# Side-chain swaps in a nanobody against a Ruminococcus GTP-binding protein

The target was a GTP-binding protein from Ruminococcus sp., possibly a single domain of it: MHIHLPDERIPEILQAMLNDPNCGTIYRIKGALPLKQNRWLSINLTQKKAELQTVSNGQSVLIVIGDQLNRAALDAHLKAENTDPDYVSI

The starting nanobody, numbered sequentially along its chain: EVQLVESGGGLVQAGGSLRLSCAASGSTIIALAMGWYRQAPGKQRVVVASIRGSGSTDYSNSVKGRFTISRDNAKNTVYLQMNSLKPEDTAVYYCWLSIMVWSQYWGQGTQVTVSS

Co-folded model of the target and the binder:
């Protein structure tokens, strides 16, 4: 995927995806997203655990695990906040 | 795991000022919100101020206009500037951080005592 979200908006965007019943039932979001200054955010979210860690190396990827997932609804959350002109969806 | 360490508490006369600091572990903290709660003796812990990743701030009515929350991302630190302190501000002040709404971390607390 090709995506860049404002660093400060990433937790709220992820929380909105998790709260949105139109996205399906999400059990896990795992992956990495780019931050400013060549940093990366490592993401590992479940219903009981939330890890958001800044790391020095990564690749743009989000893996969503769940039931009856709606790809269009998931993508809408990410696309709405994306600043990368070459956006490539989840 | 995130660890939070508060500092800057102490004894101050009414009308005085204090600045609380809360340092978070790691290089840069990306989270939904950070903030301050306080607990007076025999009372439940209540919100004082919070700051979201966007920079948006919220204050309890009892501290609006007197307290200012801010953050320094380079130092992974959130601050609470407390001006015009009153005896009713006496409490243990806790730094608080929320990664997601269910994933919250708390500091050990710092005592603030405002004498009349």
């Amino acid at each position: 995927m090709h995506i860049h979200l404002p660093d400060e908006r990433i937790p709220e965007i992820l929380q909105a995806m998790l709260n949105d019943p139109n996205c399906g039932t999400i059990y896990r979001i795992k992956g990495a997203l780019p931050l400013k200054q060549n940093r990366w955010l490592s993401i590992n979210l479940t219903q009981k655990k939330a890890e958001l860690q800044t790391v020095s190396n990564g690749q743009s990827v989000l893996i969503v695990i769940g039931d009856q997932l709606n790809r269009a609804a998931l993508d809408a959350h990410l696309k709405a906040e994306n600043t990368d002109p070459d956006y490539v969806s989840i | 795991e995130v660890q939070l360490v508060e500092s800057g508490g102490g004894l101050v006369q009414a009308g005085g000022s204090l600045r609380l600091s809360c340092a978070a572990s790691g290089s840069t903290i990306i989270a939904l919100a950070m903030g301050w709660y306080r607990q007076a003796p025999g009372k439940q812990r209540v919100v004082v101020a919070s700051i979201r990743g966007s920079g948006s701030t919220d204050y309890s009515n009892s501290v609006k206009g007197r307290f200012t929350i801010s953050r320094d991302n380079a130092k992974n630190t959130v601050y609470l500037q407390m001006n015009s302190l009153k005896p009713e501000d006496t409490a243990v002040y806790y730094c608080w951080l929320s990664i997601m709404v269910w994933s919250q971390y708390w500091g050990q607390g710092t005592q603030v005592t405002v004498s009349s």

All structures and binding outcomes here came from computation, and none was measured.

## 1. Trp102Ser

The binder's Trp102, in CDR3, lay against the target's Leu18, Gln47, Lys48 and Ala50 and hydrogen-bonded to the backbone of Thr46. The sequence containing Trp102Ser was predicted to bind far more loosely. It had no reliable docked structure, probably because serine cannot cover the surface that an indole ring does.

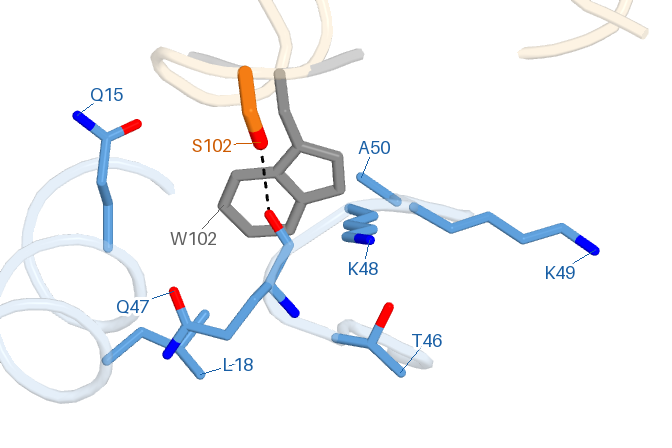
Trp102Ser, with the old side chain gray, the new one orange and target residues blue, including Leu18 and Thr46 to Ala50. Only one of the repeated predictions is pictured each time, with dashes for its possible hydrogen bonds; some don't hold up in repeat predictions, and the text doesn't count them.

## 2. Ile99Glu

Ile99, also in CDR3, rested on the target's strand residues Ala50 and Leu52. What Ile99Glu produced was much weaker predicted binding. The model could not place this variant with confidence. Pressing a carboxylate against a nonpolar patch likely cost hydration with nothing in return.

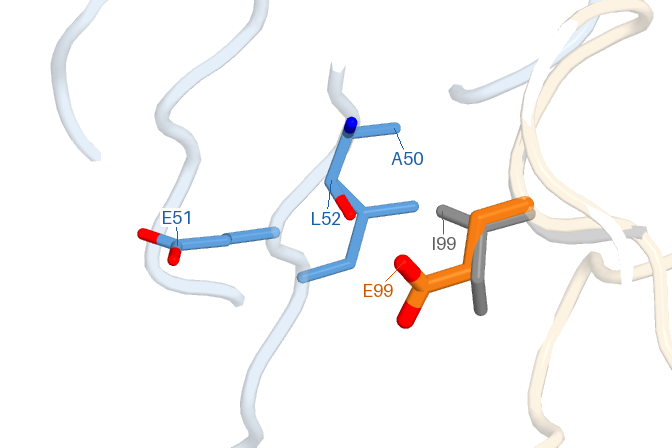
Ile99Glu beside the target's Ala50, Glu51 and Leu52.

## 3. Thr28His

In CDR1, Thr28 made a backbone hydrogen bond to the target's Thr54. Thr28His had a roughly neutral influence on modelled binding. Histidine found no lasting contact, while the binder's Trp102 gained packing against the target's Thr46. The starting sequence remained the working design.

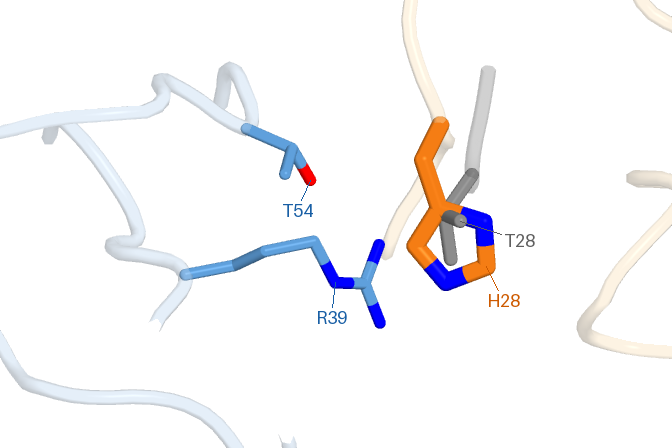
Thr28His near the target's Arg39 and Thr54.

## 4. Ile99Asp and Trp102Glu

These swaps put acids in place of Ile99, on the target's Ala50 and Leu52, and Trp102, on Leu18 and the loop around Gln47. The variant's predicted binding fell far short of the working design's. No dependable complex emerged. Both positions had already fared badly with polar replacements, so either swap might have been enough.

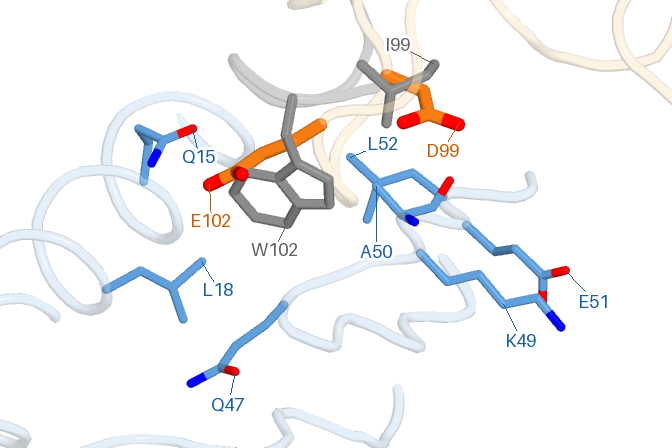
Ile99Asp and Trp102Glu laid onto the earlier pose, near the target's Leu18, Gln47, Ala50 and Leu52.

## 5. Thr28Ser

Thr28Ser removed a methyl group from the residue that hydrogen-bonded to the target's Thr54. The modelled interaction lost a great deal of strength against the working design. Its geometry was uncertain, and the contacts did not explain why serine failed where histidine was tolerated.

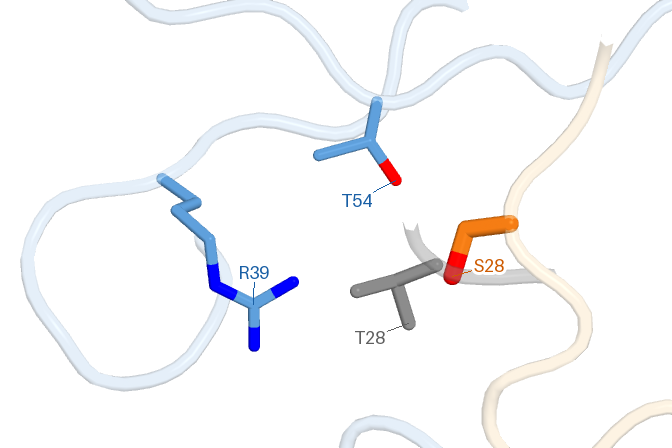
Thr28Ser laid onto the earlier pose, near the target's Arg39 and Thr54.

## 6. Leu32Trp

Leu32, in CDR1, sat against Pro11 and Glu12 of a target helix. With Leu32Trp present, the binder's hold was expected to loosen. The variant had no convincing placement, suggesting that the large, rigid ring fitted this spot less well than leucine.

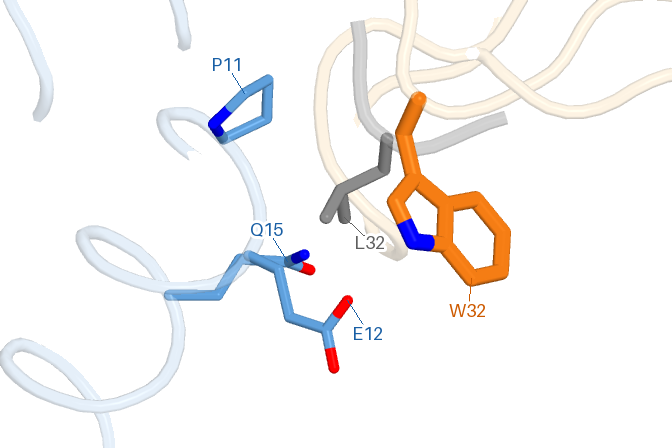
Leu32Trp beside the target's Pro11, Glu12 and Gln15.

## 7. Leu32Phe and Trp102Ser

This variant changed both Leu32, on the target's Pro11 and Glu12, and Trp102, on Leu18 and the nearby loop. The sequence containing both swaps was predicted to bind far more loosely. No trustworthy complex was found. Trp102Ser had been very damaging alone, so little could be learned about phenylalanine.

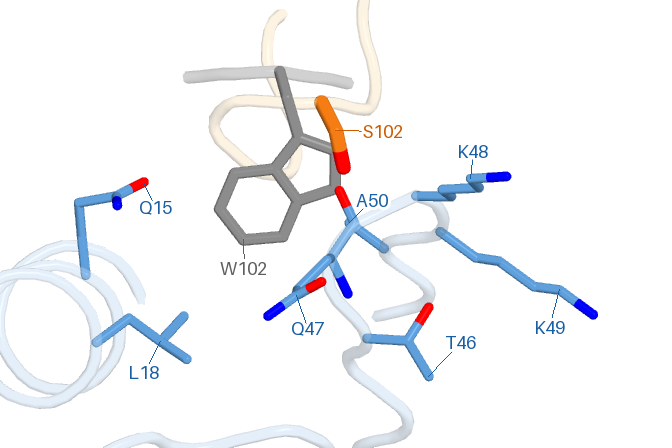
Trp102Ser laid onto the earlier pose, near the target's Leu18 and Thr46 to Ala50.

## 8. Val101Asp

Val101, in CDR3, touched the target's helical Gln15 and made a backbone hydrogen bond to it. What Val101Asp produced was essentially unaltered predicted binding, and it was not kept. Aspartate retained those contacts and added a hydrogen bond to Gln15, while the binder's Ser103 gained one to the backbone of the target's Ala50. The new bonds may only have repaid the cost of displacing water.

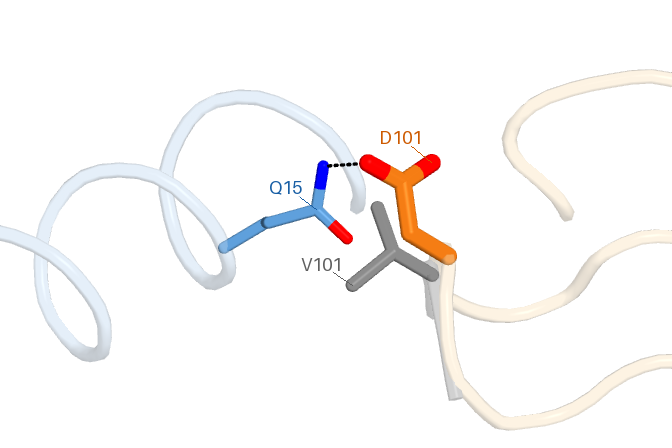
Val101Asp beside the target's Gln15.

## 9. Val101Glu

Val101Glu placed a longer acid at the same position against the target's Gln15. This swap favored binding in the model, and the variant became the working design. Glutamate kept valine's packing and backbone hydrogen bond, so the contacts did not account for the gain. Charge alone seemed an unlikely cause, since aspartate had brought no benefit.

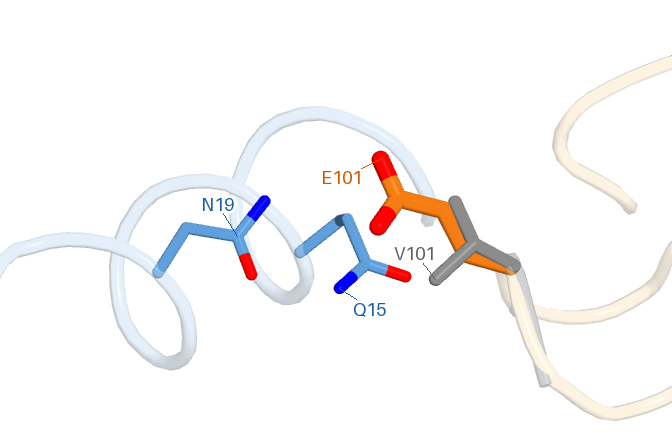
Val101Glu near the target's Gln15 and Asn19.

## 10. Ile99Tyr and Met100Phe

Ile99 covered the target's Ala50 and Leu52, and its CDR3 neighbor Met100 reached between the helix and the strands, meeting Pro11, Gln15, Leu45 and Ala50. With both made aromatic, predicted binding underperformed the working design by a wide margin. The model settled on no clear arrangement. The rings may have crowded the site, though neither could be singled out.

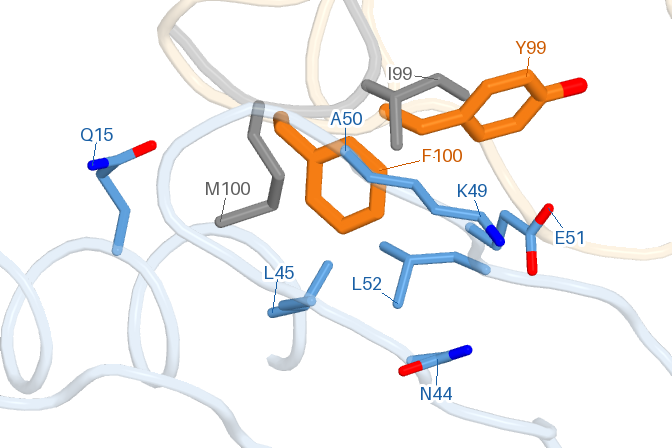
Ile99Tyr and Met100Phe laid onto the earlier pose, near the target's Gln15, Leu45, Ala50 and Leu52.

## 11. Thr28Leu and Leu32Val

In the working design, Thr28 only grazed the target's Arg39 and Thr54, while Leu32 lay on Pro11, Glu12 and Gln15. The interaction made by this variant was computed to lose much of its strength. Its placement was unreliable. Valine may have been too short to reach the helix, but the swap at position 28 could equally have been responsible.

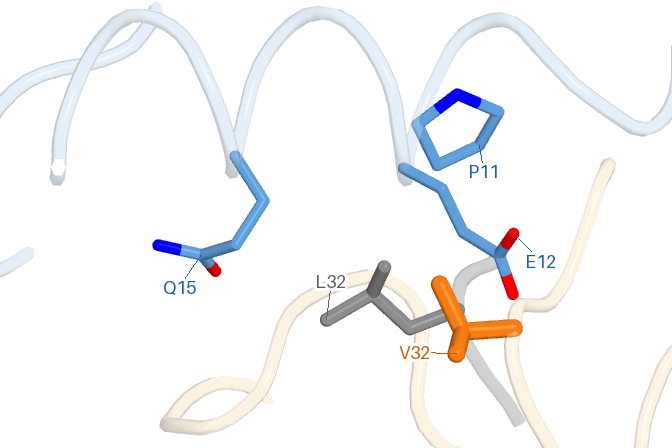
Leu32Val beside the target's Pro11, Glu12 and Gln15.

## 12. Gly53Met

Gly53, in CDR2, made only glancing contact with the target's Glu8. With Gly53Met present, the binder's hold was expected to tighten, and the swap joined Val101Glu in the working design.

Methionine packed against Glu8 and Pro11 of the target helix. The binder's Arg52 gained packing and its Ser54 a hydrogen bond with the target's Glu12, and Trp102 picked up contact with Thr46. The flexible side chain probably filled vacant space and helped seat CDR2 on the helix.

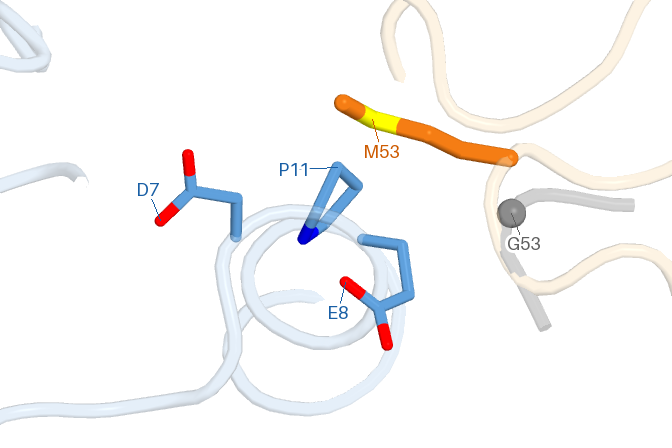
Gly53Met near the target's Asp7, Glu8 and Pro11.

## 13. Thr28Ile and Trp102Tyr

Thr28 now paired backbone to backbone with the target's Thr54, and Trp102 spanned Leu18, Thr46, Gln47, Lys48 and Ala50. The sequence containing both swaps was predicted to bind more loosely.

Isoleucine made no persistent contact. Tyrosine kept most of tryptophan's contacts, including the hydrogen bond to the Thr46 backbone, but traded packing on Thr46 for Lys49. The binder's Ile30 gained contact with the target's Asp7, and Arg52 stopped packing against Glu12. Tyrosine thus looked a plausible aromatic stand-in, although the loss could not be assigned to either swap.

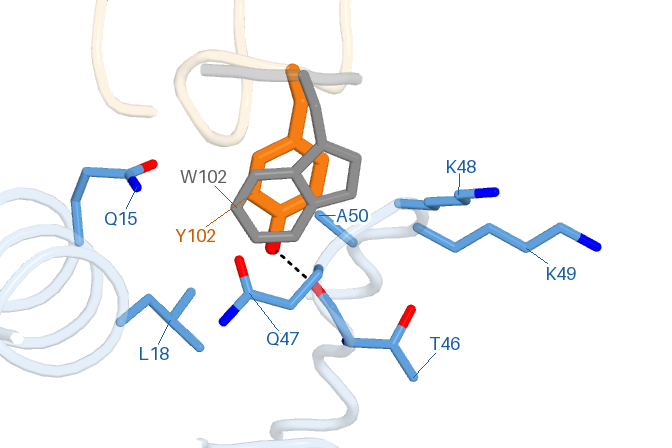
Trp102Tyr near the target's Leu18 and Thr46 to Ala50.

## 14. Ile99Tyr

This time Ile99, on the target's Ala50 and Leu52, became tyrosine with no accompanying swap. What this produced was much weaker predicted binding. No credible complex formed. Together with the acids tried earlier, this suggested that the patch suited a compact, wholly nonpolar side chain. It also meant that Met100Phe was not needed to explain variant 10.

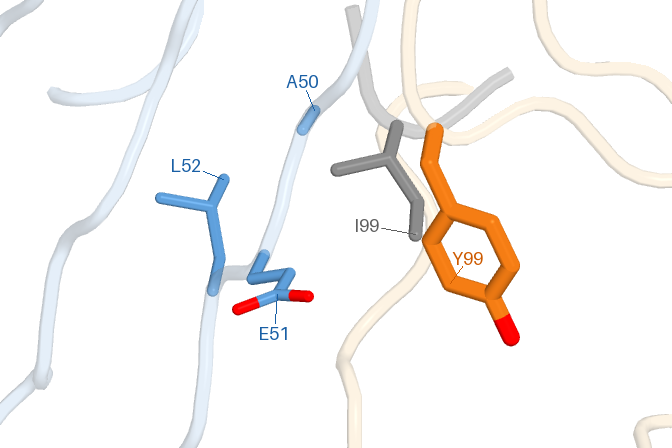
Ile99Tyr beside the target's Ala50, Glu51 and Leu52.

## 15. Ile30Val and Arg52Lys

Ile30, in CDR1, lay on the target's Leu41 and Leu52 and paired with the Leu52 backbone. Arg52, in CDR2, packed against the target's Glu12 and formed a salt bridge with it. Together these swaps favored modelled binding, and both entered the working design.

Valine and lysine preserved all those contacts. Slightly smaller side chains of the same character may have fitted more comfortably, but the contacts showed no cause, and neither swap was tested alone.

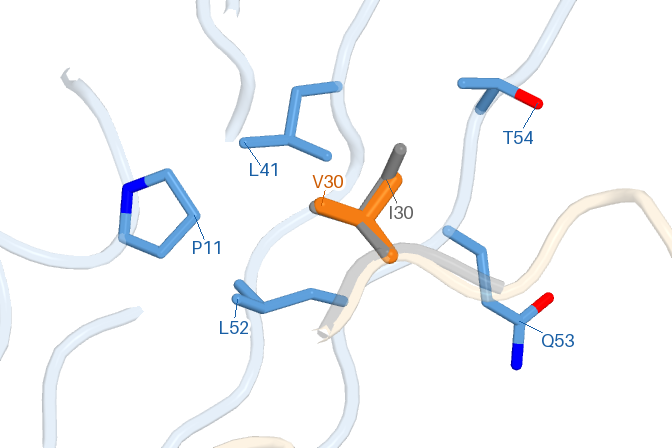
Ile30Val near the target's Pro11, Leu41 and Leu52.

## 16. Thr28Val

Thr28 was held to the target's Thr54 by backbone hydrogen bonding, and Thr28Val replaced its hydroxyl with a methyl. The variant's predicted binding lagged far behind the working design's. Its position on the target was uncertain. Loss of the hydroxyl could not explain the pattern at this position, because serine had kept it and failed, while histidine lacked it and was tolerated.

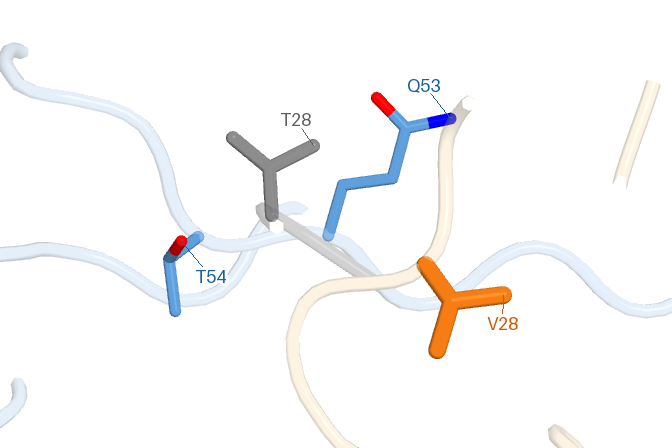
Thr28Val laid onto the earlier pose, near the target's Gln53 and Thr54.

## 17. Val30Ile and Leu32Trp

Val30 rested on the target's Leu41 and Leu52, and Leu32 on Pro11, Glu12 and Gln15. The interaction made by this variant was predicted to be far weaker than the working design's. The model gave no firm structure for it. Tryptophan was the likelier cause, having been harmful alone, whereas isoleucine had been accommodated in earlier designs.

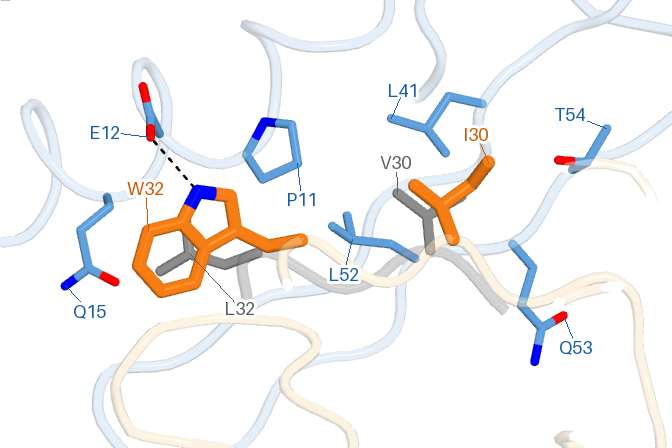
Val30Ile and Leu32Trp near the target's Pro11, Glu12, Leu41 and Leu52.

## What the predictions favored

Variant 15 was the best design overall, carrying Ile30Val, Arg52Lys, Gly53Met and Val101Glu. It was predicted to bind far better than the starting nanobody, with a confidently modelled interface.

Its sequence: EVQLVESGGGLVQAGGSLRLSCAASGSTIVALAMGWYRQAPGKQRVVVASIKMSGSTDYSNSVKGRFTISRDNAKNTVYLQMNSLKPEDTAVYYCWLSIMEWSQYWGQGTQVTVSS

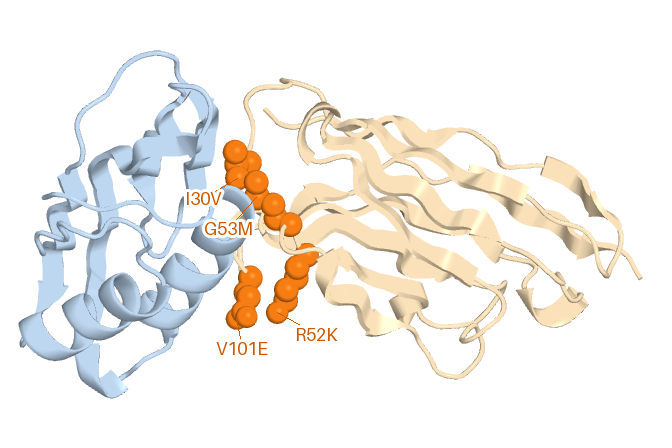
The final complex, with the target pale blue, the binder pale orange and side chains that differ from the start as orange spheres.

On the target's strands and adjoining loop, the predictions favored nonpolar coverage: Ile99 on Ala50 and Leu52, Met100 reaching from Leu45 to the helix, and the large ring of Trp102 along Thr46 to Ala50. In CDR1, Val30 and Thr28 paired with the backbone of the target's Leu52 and Thr54.

Along the target's helix, they favored a mixture: Leu32 and Met53 against Pro11, a positive side chain at binder position 52 and Ser54 facing Glu12, and Glu101 beside Gln15.

They argued against acids or tyrosine at binder position 99, a small polar residue at 102 and tryptophan at 32. Threonine was best left at 28, where even serine and valine sharply weakened predicted binding and only histidine was tolerated among the swaps tried.